Client: The target is the flagellar assembly factor FliW from Proteinivoraceae.

Target sequence: MELKTARFGVLEVKEEKIITFPQGIPGFEHLTKYILLEEPDTNEAFYWLQSVEDGDISLLLTRPYLFTDYKVQLDRELLEDIGIKEEGQGEVFTVVNVPDDFHKATTNLMAPIILNSETMEGKQVILTETNWPIKYPLFSGEKRAEGGR

Starting binder: QKELKGSGLTEEKAQKILKRIKEETLKIFLTKEQIKEFKKKGIKLSQILNEQSIYKNAEYFEKKYLNQ

Modelled complex:
């Protein structure tokens, strides 16, 4: 199908590439269908989650383990919701926020987006039982460590 | 330059990419006249873009979990 997007112009969307978020995404609960697009020349560091239902809506994603020793602890009910049966079956992304000063860009480690490329389903999971920050700095100059060990 | 864990991408290059993305986002969603007007009024353009689709997810989490 043909999709008019604000960021990428007109895209041809193949049905098999559509990822369904049955519960939507917080802030966009009415939008359930997305495609995943790689930001070119980033060595797979950045992606876009582009709505196929509203061409103006896309989320900038990153792979959080590029920035920290990130581990997602998913309960079994959540794994079943997106058809993940084994650790490593899901792809993990986190949403990037780019403020006016891009050096202060952050990613939300508390709420990863989990994609199952076998079932083509996704969910933004809220890890309320963890201490993962909502505004984790991407860049080392902003991560000033206490303790200096 | 520090590289992001085995990616081959330096922080400097990643910063340049995010800078470009931010600049593109401005041009996509705001006219030249709107940018000029908002800068004249001292309004931060990121604040306007936070009400656009790409930032609304972050706003949800800030309101609900950071109690701001």
């Amino acid at each position: 199908m043909e999709l008019k997007t604000a960021r990428f112009g007109v895209l041809e969307v193949k049905e098999e590439k559509i990822i369904t978020f049955p519960q939507g995404i917080p802030g966009f609960e009415h939008l359930t269908k997305y495609i995943l697009l790689e930001e070119p020349d980033t060595n797979e560091a950045f992606y876009w989650l582009q709505s196929v239902e509203d061409g103006d809506i896309s989320l900038l994603l990153t792979r959080p383990y590029l920035f920290t020793d990130y581990k997602v602890q998913l309960d079994r009910e959540l794994l079943e919701d997106i058809g993940i049966k084994e650790e490593g079956q899901g792809e993990v992304f986190t949403v990037v926020n780019v403020p006016d000063d891009f050096h202060k860009a952050t990613t939300n480690l508390m709420a990863p987006i989990i994609l199952n490329s076998e079932t083509m389903e996704g969910k933004q999971v809220i890890l309320t039982e963890t201490n993962w920050p909502i505004k984790y700095p991407l860049f080392s100059g902003e991560k000033r460590a206490e303790g200096g060990r | 330059q520090k590289e992001l864990k085995g990616s081959g991408l330096t922080e400097e290059k990643a910063q340049k990419i995010l800078k470009r993305i931010k600049e593109e986002t401005l041009k996509i969603f705001l006219t030249k006249e709107q940018i000029k007007e908002f800068k004249k009024k001292g309004i931060k353009l990121s604040q306007i873009l936070n009400e656009q689709s790409i930032y609304k997810n972050a706003e949800y989490f800030e309101k609900k979990y950071l109690n701001q």

Consultant: Every structure and binding effect here is computed, so however believable, none is a measurement.

Client: The first round is K5->I in the binder. What does it do?

Consultant: K5, in an early loop, lies against target L66 and T68 and forms a salt bridge with D69. Predicted affinity is essentially unchanged, so the starting design remains the baseline. Isoleucine loses the bridge but keeps to target L66 and adds a backbone hydrogen bond there, which may compensate.

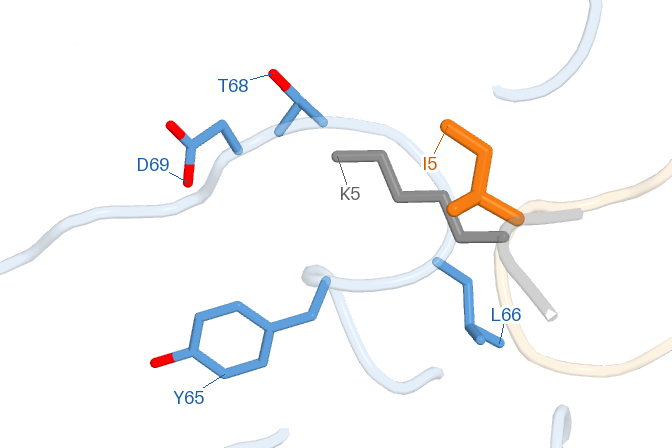
K5->I near target L66, T68 and D69, with the old side chain gray, the new one orange and target residues blue. Only one of the repeated predictions is pictured each time, with dashes for its possible hydrogen bonds; only those that persist from model to model count as bonds in the text.

Client: What about E62->M, in helix 4?

Consultant: E62 forms a salt bridge with target K135. The variant is far less likely to bind, by the model, and is dropped. No reliable pose emerges, but methionine cannot pair with a positive charge, so the bridge probably matters.

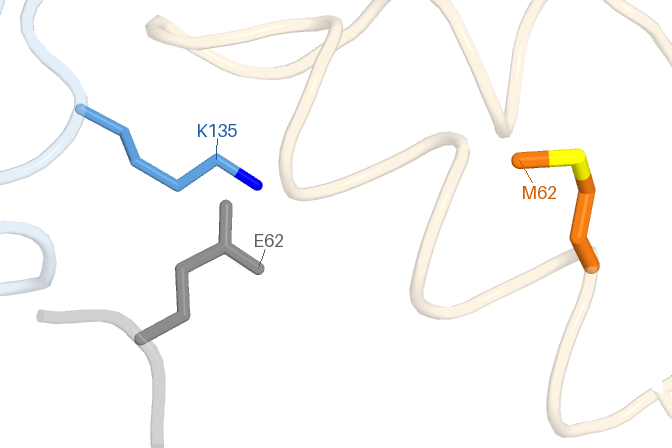
E62->M beside target K135, with the variant laid onto the earlier design's pose.

Client: And Q15->W, L45->N, E62->W and Y65->V together?

Consultant: Q15 rests on target F102, H103 and F139, L45 grazes D100, E62 pairs with K135, and binder Y65 covers M110, I126 and I134. Predicted affinity decreases sharply, and we keep the baseline. There is no dependable pose to inspect. Losing E62 could be enough, so the other mutations cannot be judged.

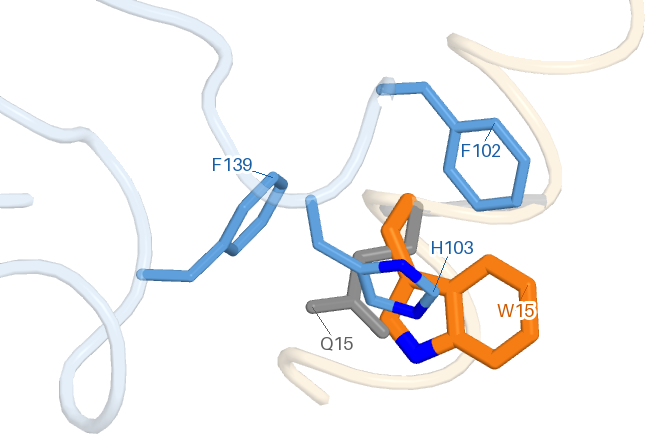
Q15->W with target F102, H103 and F139.

Client: How do K22->F and N50->Q fare?

Consultant: K22, in helix 1, touches target V98 and D100 and hydrogen-bonds to the D100 backbone. N50, in helix 3, has no lasting contact. The pair is predicted to bind more tightly and becomes the baseline. F22 sits on target P99 and D100, Q50 stays clear, and binder S53 and I54 gain hydrogen bonds to the target's S58 backbone. A ring against proline is a plausible gain, though neither mutation appears alone.

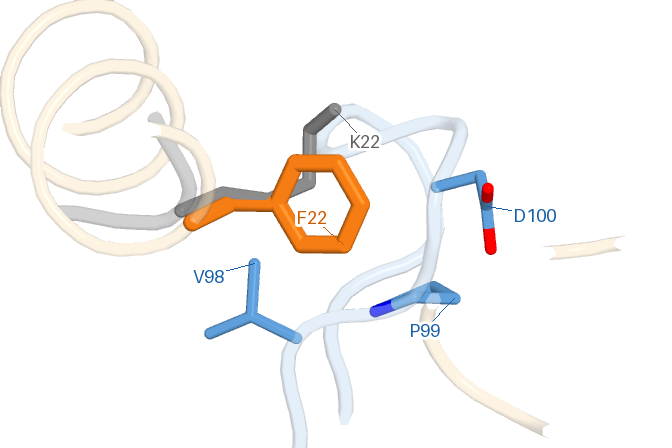
K22->F with target V98, P99 and D100.

Client: What happens with I21->A and F61->H?

Consultant: I21, in helix 1, contacts target W48 and L60. F61, in helix 4, nestles among P26, M110, A111, Q124, I126 and I134. By the model, this version is less likely to bind, so it is set aside. A21 gains a backbone hydrogen bond to target R7 but loses L60, while H61 retains only P26, A111 and I126. Smaller or more polar side chains probably cover these greasy patches poorly, and either could be responsible.

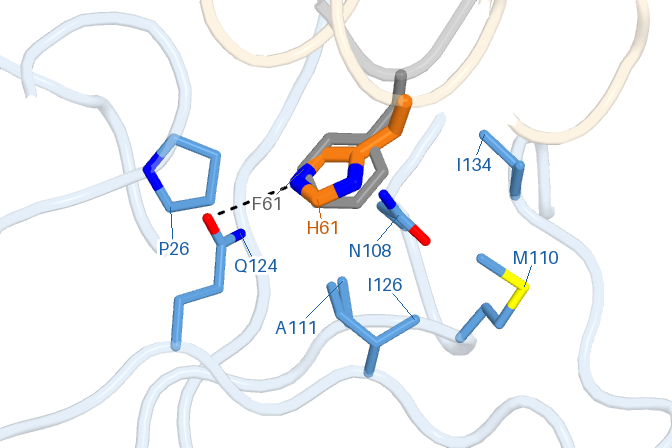
F61->H with target P26, M110, A111, Q124, I126 and I134.

Client: And E59->Y?

Consultant: E59 is in helix 4, with no steady hold on the target. Predicted affinity increases, and Y59 joins the baseline. The tyrosine makes no steady contact either, although binder N57 now reaches target L59. Any effect seems indirect, and the contacts do not really explain it.

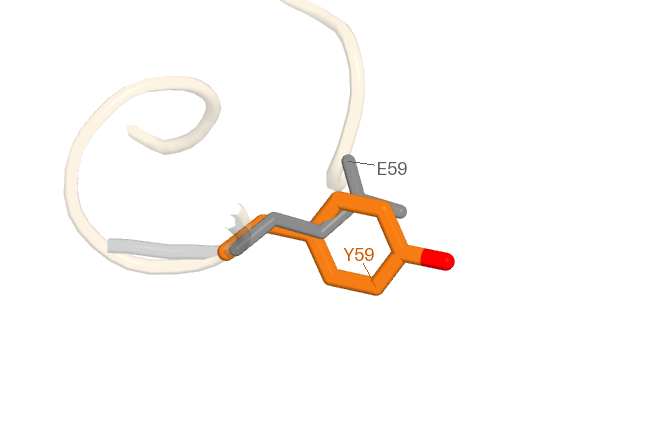
E59->Y, with no target residue near enough to draw.

Client: What comes of K19->Q, F22->L, Y55->F and N57->Q?

Consultant: K19 touches target F102, and F22 lies on P99 and D100. In helix 4, Y55 contacts V98 and hydrogen-bonds to its backbone, while N57 touches L59 and bonds to Q124 and the P26 backbone. The variant is predicted to bind more weakly and is not kept. Q19 keeps its contact and Q57 its hydrogen bonds, but L22 trades P99 for V98, and F55, lacking a hydroxyl, loses its bond and only brushes the target. Those losses are possible causes, though neither is isolated.

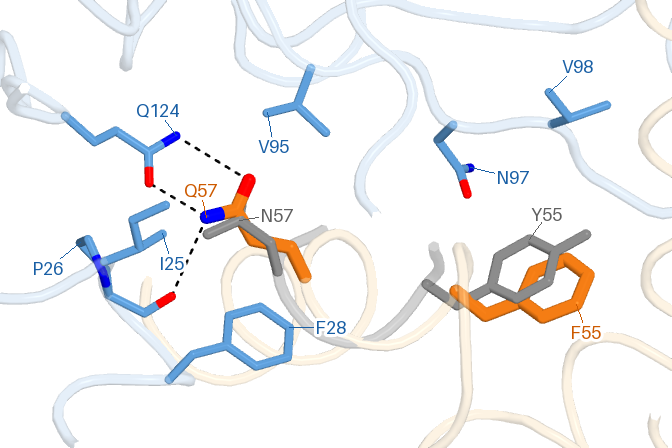
N57->Q and Y55->F with target P26, F28, N97, V98 and Q124.

Client: What does the charge reversal E37->K do?

Consultant: E37, in helix 2, has no regular target partner. The modelled affinity holds level, and the baseline stands. K37 finds no partner either, which probably explains why its charge matters little.

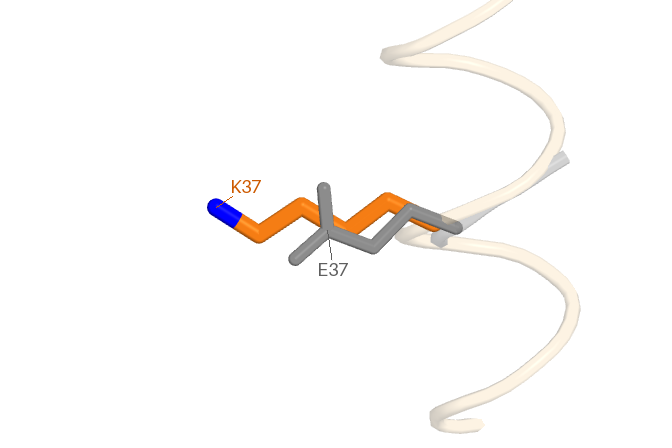
E37->K, with no target residue within drawing range.

Client: How about K44->D with Y55->F?

Consultant: Loop residue K44 just reaches target D100, and Y55 bonds to the V98 backbone. Here predicted affinity decreases, so neither is carried forward. D44 puts a negative charge near D100, and binder L45 and S46 lose their hydrogen bonds to that residue, suggesting repulsion. F55 still touches V98 but again lacks its bond, so the cost may be shared.

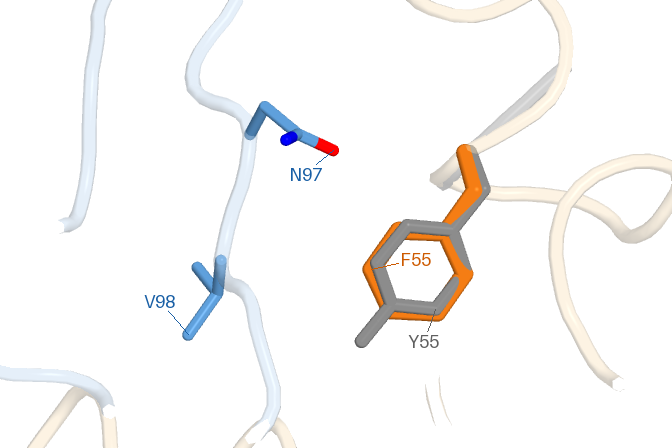
Y55->F with target N97 and V98.

Client: And E11->L with K13->R, both in helix 1?

Consultant: E11 touches target F139 and hydrogen-bonds to S140, while K13 bonds to the D41 backbone. The variant is about as likely to bind, by the model, and the baseline stays. L11 rests against target F139 and E142, and R13 only skims D41. Either those hydrogen bonds contribute little or leucine's packing offsets them.

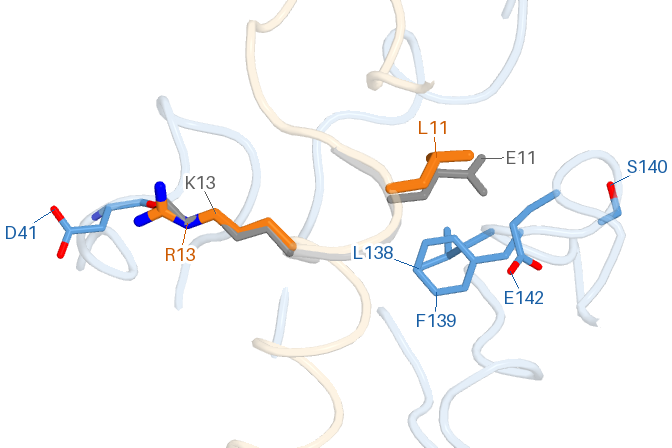
E11->L and K13->R with target D41, F139, S140 and E142.

Client: What follows from F22->Y and E62->R?

Consultant: F22 covers target P99 and D100, and E62 pairs with K135. This combination is predicted to bind much more weakly and is discarded. Y22 keeps the packing and adds a hydrogen bond to D100, whereas R62 has no stable contact. Replacing the acid with a positive charge near K135 is the likelier cause, consistent with E62->M.

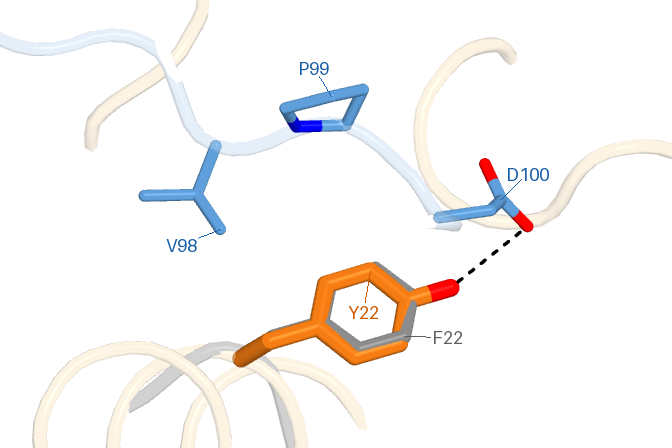
F22->Y with target V98, P99 and D100.

Client: What if E37->K comes with S53->G?

Consultant: E37 stands clear of the target, while loop residue S53 hydrogen-bonds to target D56 and S58. Predicted affinity hardly moves, leaving the baseline as it is. K37 remains unengaged, G53 makes only glancing contact, and binder I54 loses its backbone bond to S58. These bonds appear dispensable.

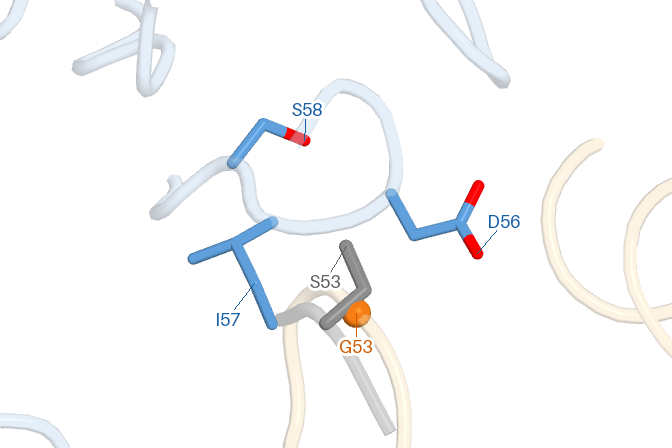
S53->G with target D56, I57 and S58.

Client: What about I28->L, L45->M, E62->I and Q68->D?

Consultant: I28, in helix 1, leans on target A6 and R7. L45 bonds through its backbone to D100, E62 pairs with K135, and the terminal Q68 has no steady contact. The model finds binding far less likely, so all are left behind. L28 and M45 preserve their contacts, and D68 gains none. I62 packs against I134 and K135, but that apparently cannot replace the salt bridge, though the other mutations may contribute.

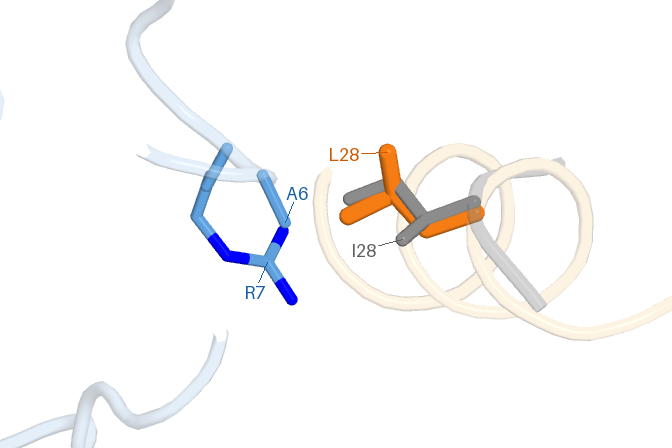
I28->L with target A6 and R7.

Client: And L26->V, E37->K, Q47->F and S53->G?

Consultant: L26, E37 and Q47, in helices 1, 2 and 3 respectively, have no lasting target contacts. S53 bonds to target D56 and S58. This design is predicted to bind more tightly and is the new baseline. V26, K37 and F47 remain off the interface, and G53 barely meets it. Elsewhere, binder F22 picks up target V98, and F29 picks up A6 and D56. Since E37->K with S53->G was neutral, L26->V or Q47->F is probably involved, perhaps by adjusting how the helices sit.

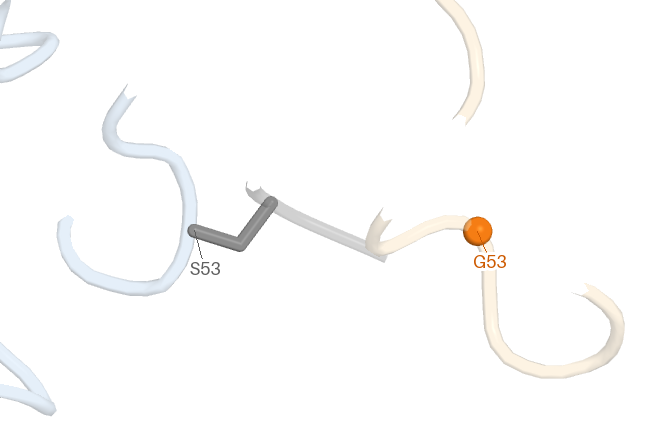
S53->G, with the old binder laid onto the new pose and no target residue close enough to draw.

Client: What does K13->R do by itself?

Consultant: In this baseline, K13 only brushes target D41. There is no real change in predicted affinity, so lysine stays. R13 hydrogen-bonds to the D41 backbone, but that bond seems to add little.

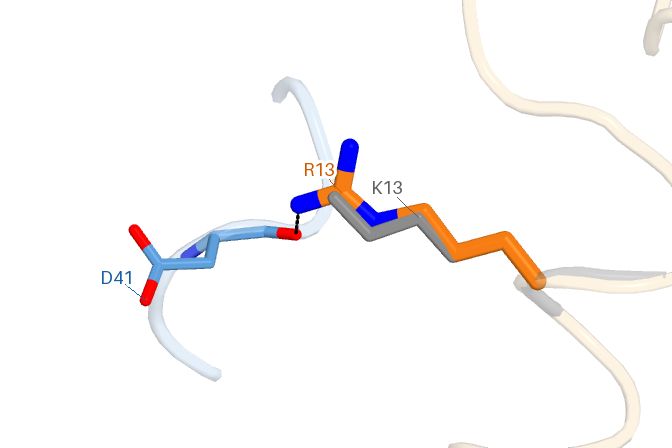
K13->R with target D41.

Client: How do L9->T, T25->W, N57->H and A58->S fare?

Consultant: L9 lies on target T42, and T25 hydrogen-bonds to R7. N57 touches F28 and L59 and bonds to P26 and Q124, while A58 grazes N97. Predicted affinity decreases steeply, and the baseline is retained. T9 and binder S58 gain hydrogen bonds to target T42 and N97. W25 spreads over R7, W48 and target S58 but loses the R7 bond, and H57 loses the P26 bond. Binder R20 also ends up near the like-charged R7. Lost bonds and repulsion may outweigh the additions, but no single mutation can be blamed.

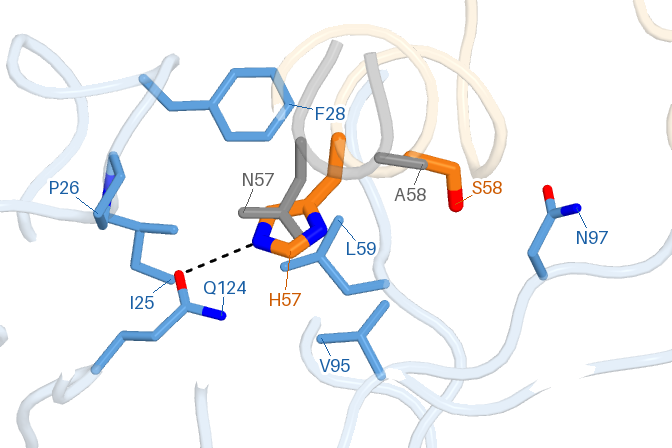
N57->H and A58->S with target P26, F28, L59, V95, N97 and Q124.

Client: Which design comes out best overall?

Consultant: The one carrying K22->F, L26->V, E37->K, Q47->F, N50->Q, S53->G and E59->Y. It is predicted to bind far more tightly than the start, with a confidently modelled interface.

Final binder: QKELKGSGLTEEKAQKILKRIFEETVKIFLTKEQIKKFKKKGIKLSFILQEQGIYKNAYYFEKKYLNQ

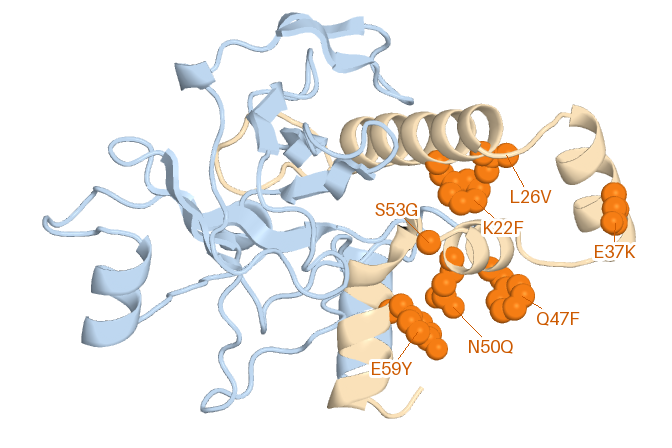
The whole final complex, with the target pale blue, the binder pale orange and side chains that differ from the start as orange spheres.

Client: So what does this target want from a binder?

Consultant: The predictions most clearly favor glutamate at binder position 62, opposite target K135. Every variant replacing it fares far worse, including the lone change to methionine. Beside it, they favor a large hydrophobic ring at 61, which joins binder Y65 and L66 in covering the target patch around M110, I126 and I134.

Along helix 1, the favored design has nonpolar A14, I17, L18 and I21 over target F46, W48, L60, V98 and F139, plus an aromatic ring at 22 on P99. Polar partners complete the fit: binder R20 with target E39, E24 and T25 with R7, S46 with D100, and N57 with P26 and Q124. These are supported by contacts or combined mutations rather than isolated changes. Positions 5, 11, 13, 37 and 53 tolerate the substitutions tried, and positions away from the interface, such as 59, can still raise predicted affinity.

Besides losing E62, the predictions argue more tentatively against an acid at 44 near target D100, smaller or more polar residues at 21 and 61, and removing the Y55 hydroxyl, although its hydrogen bond is not a steady feature of the final design.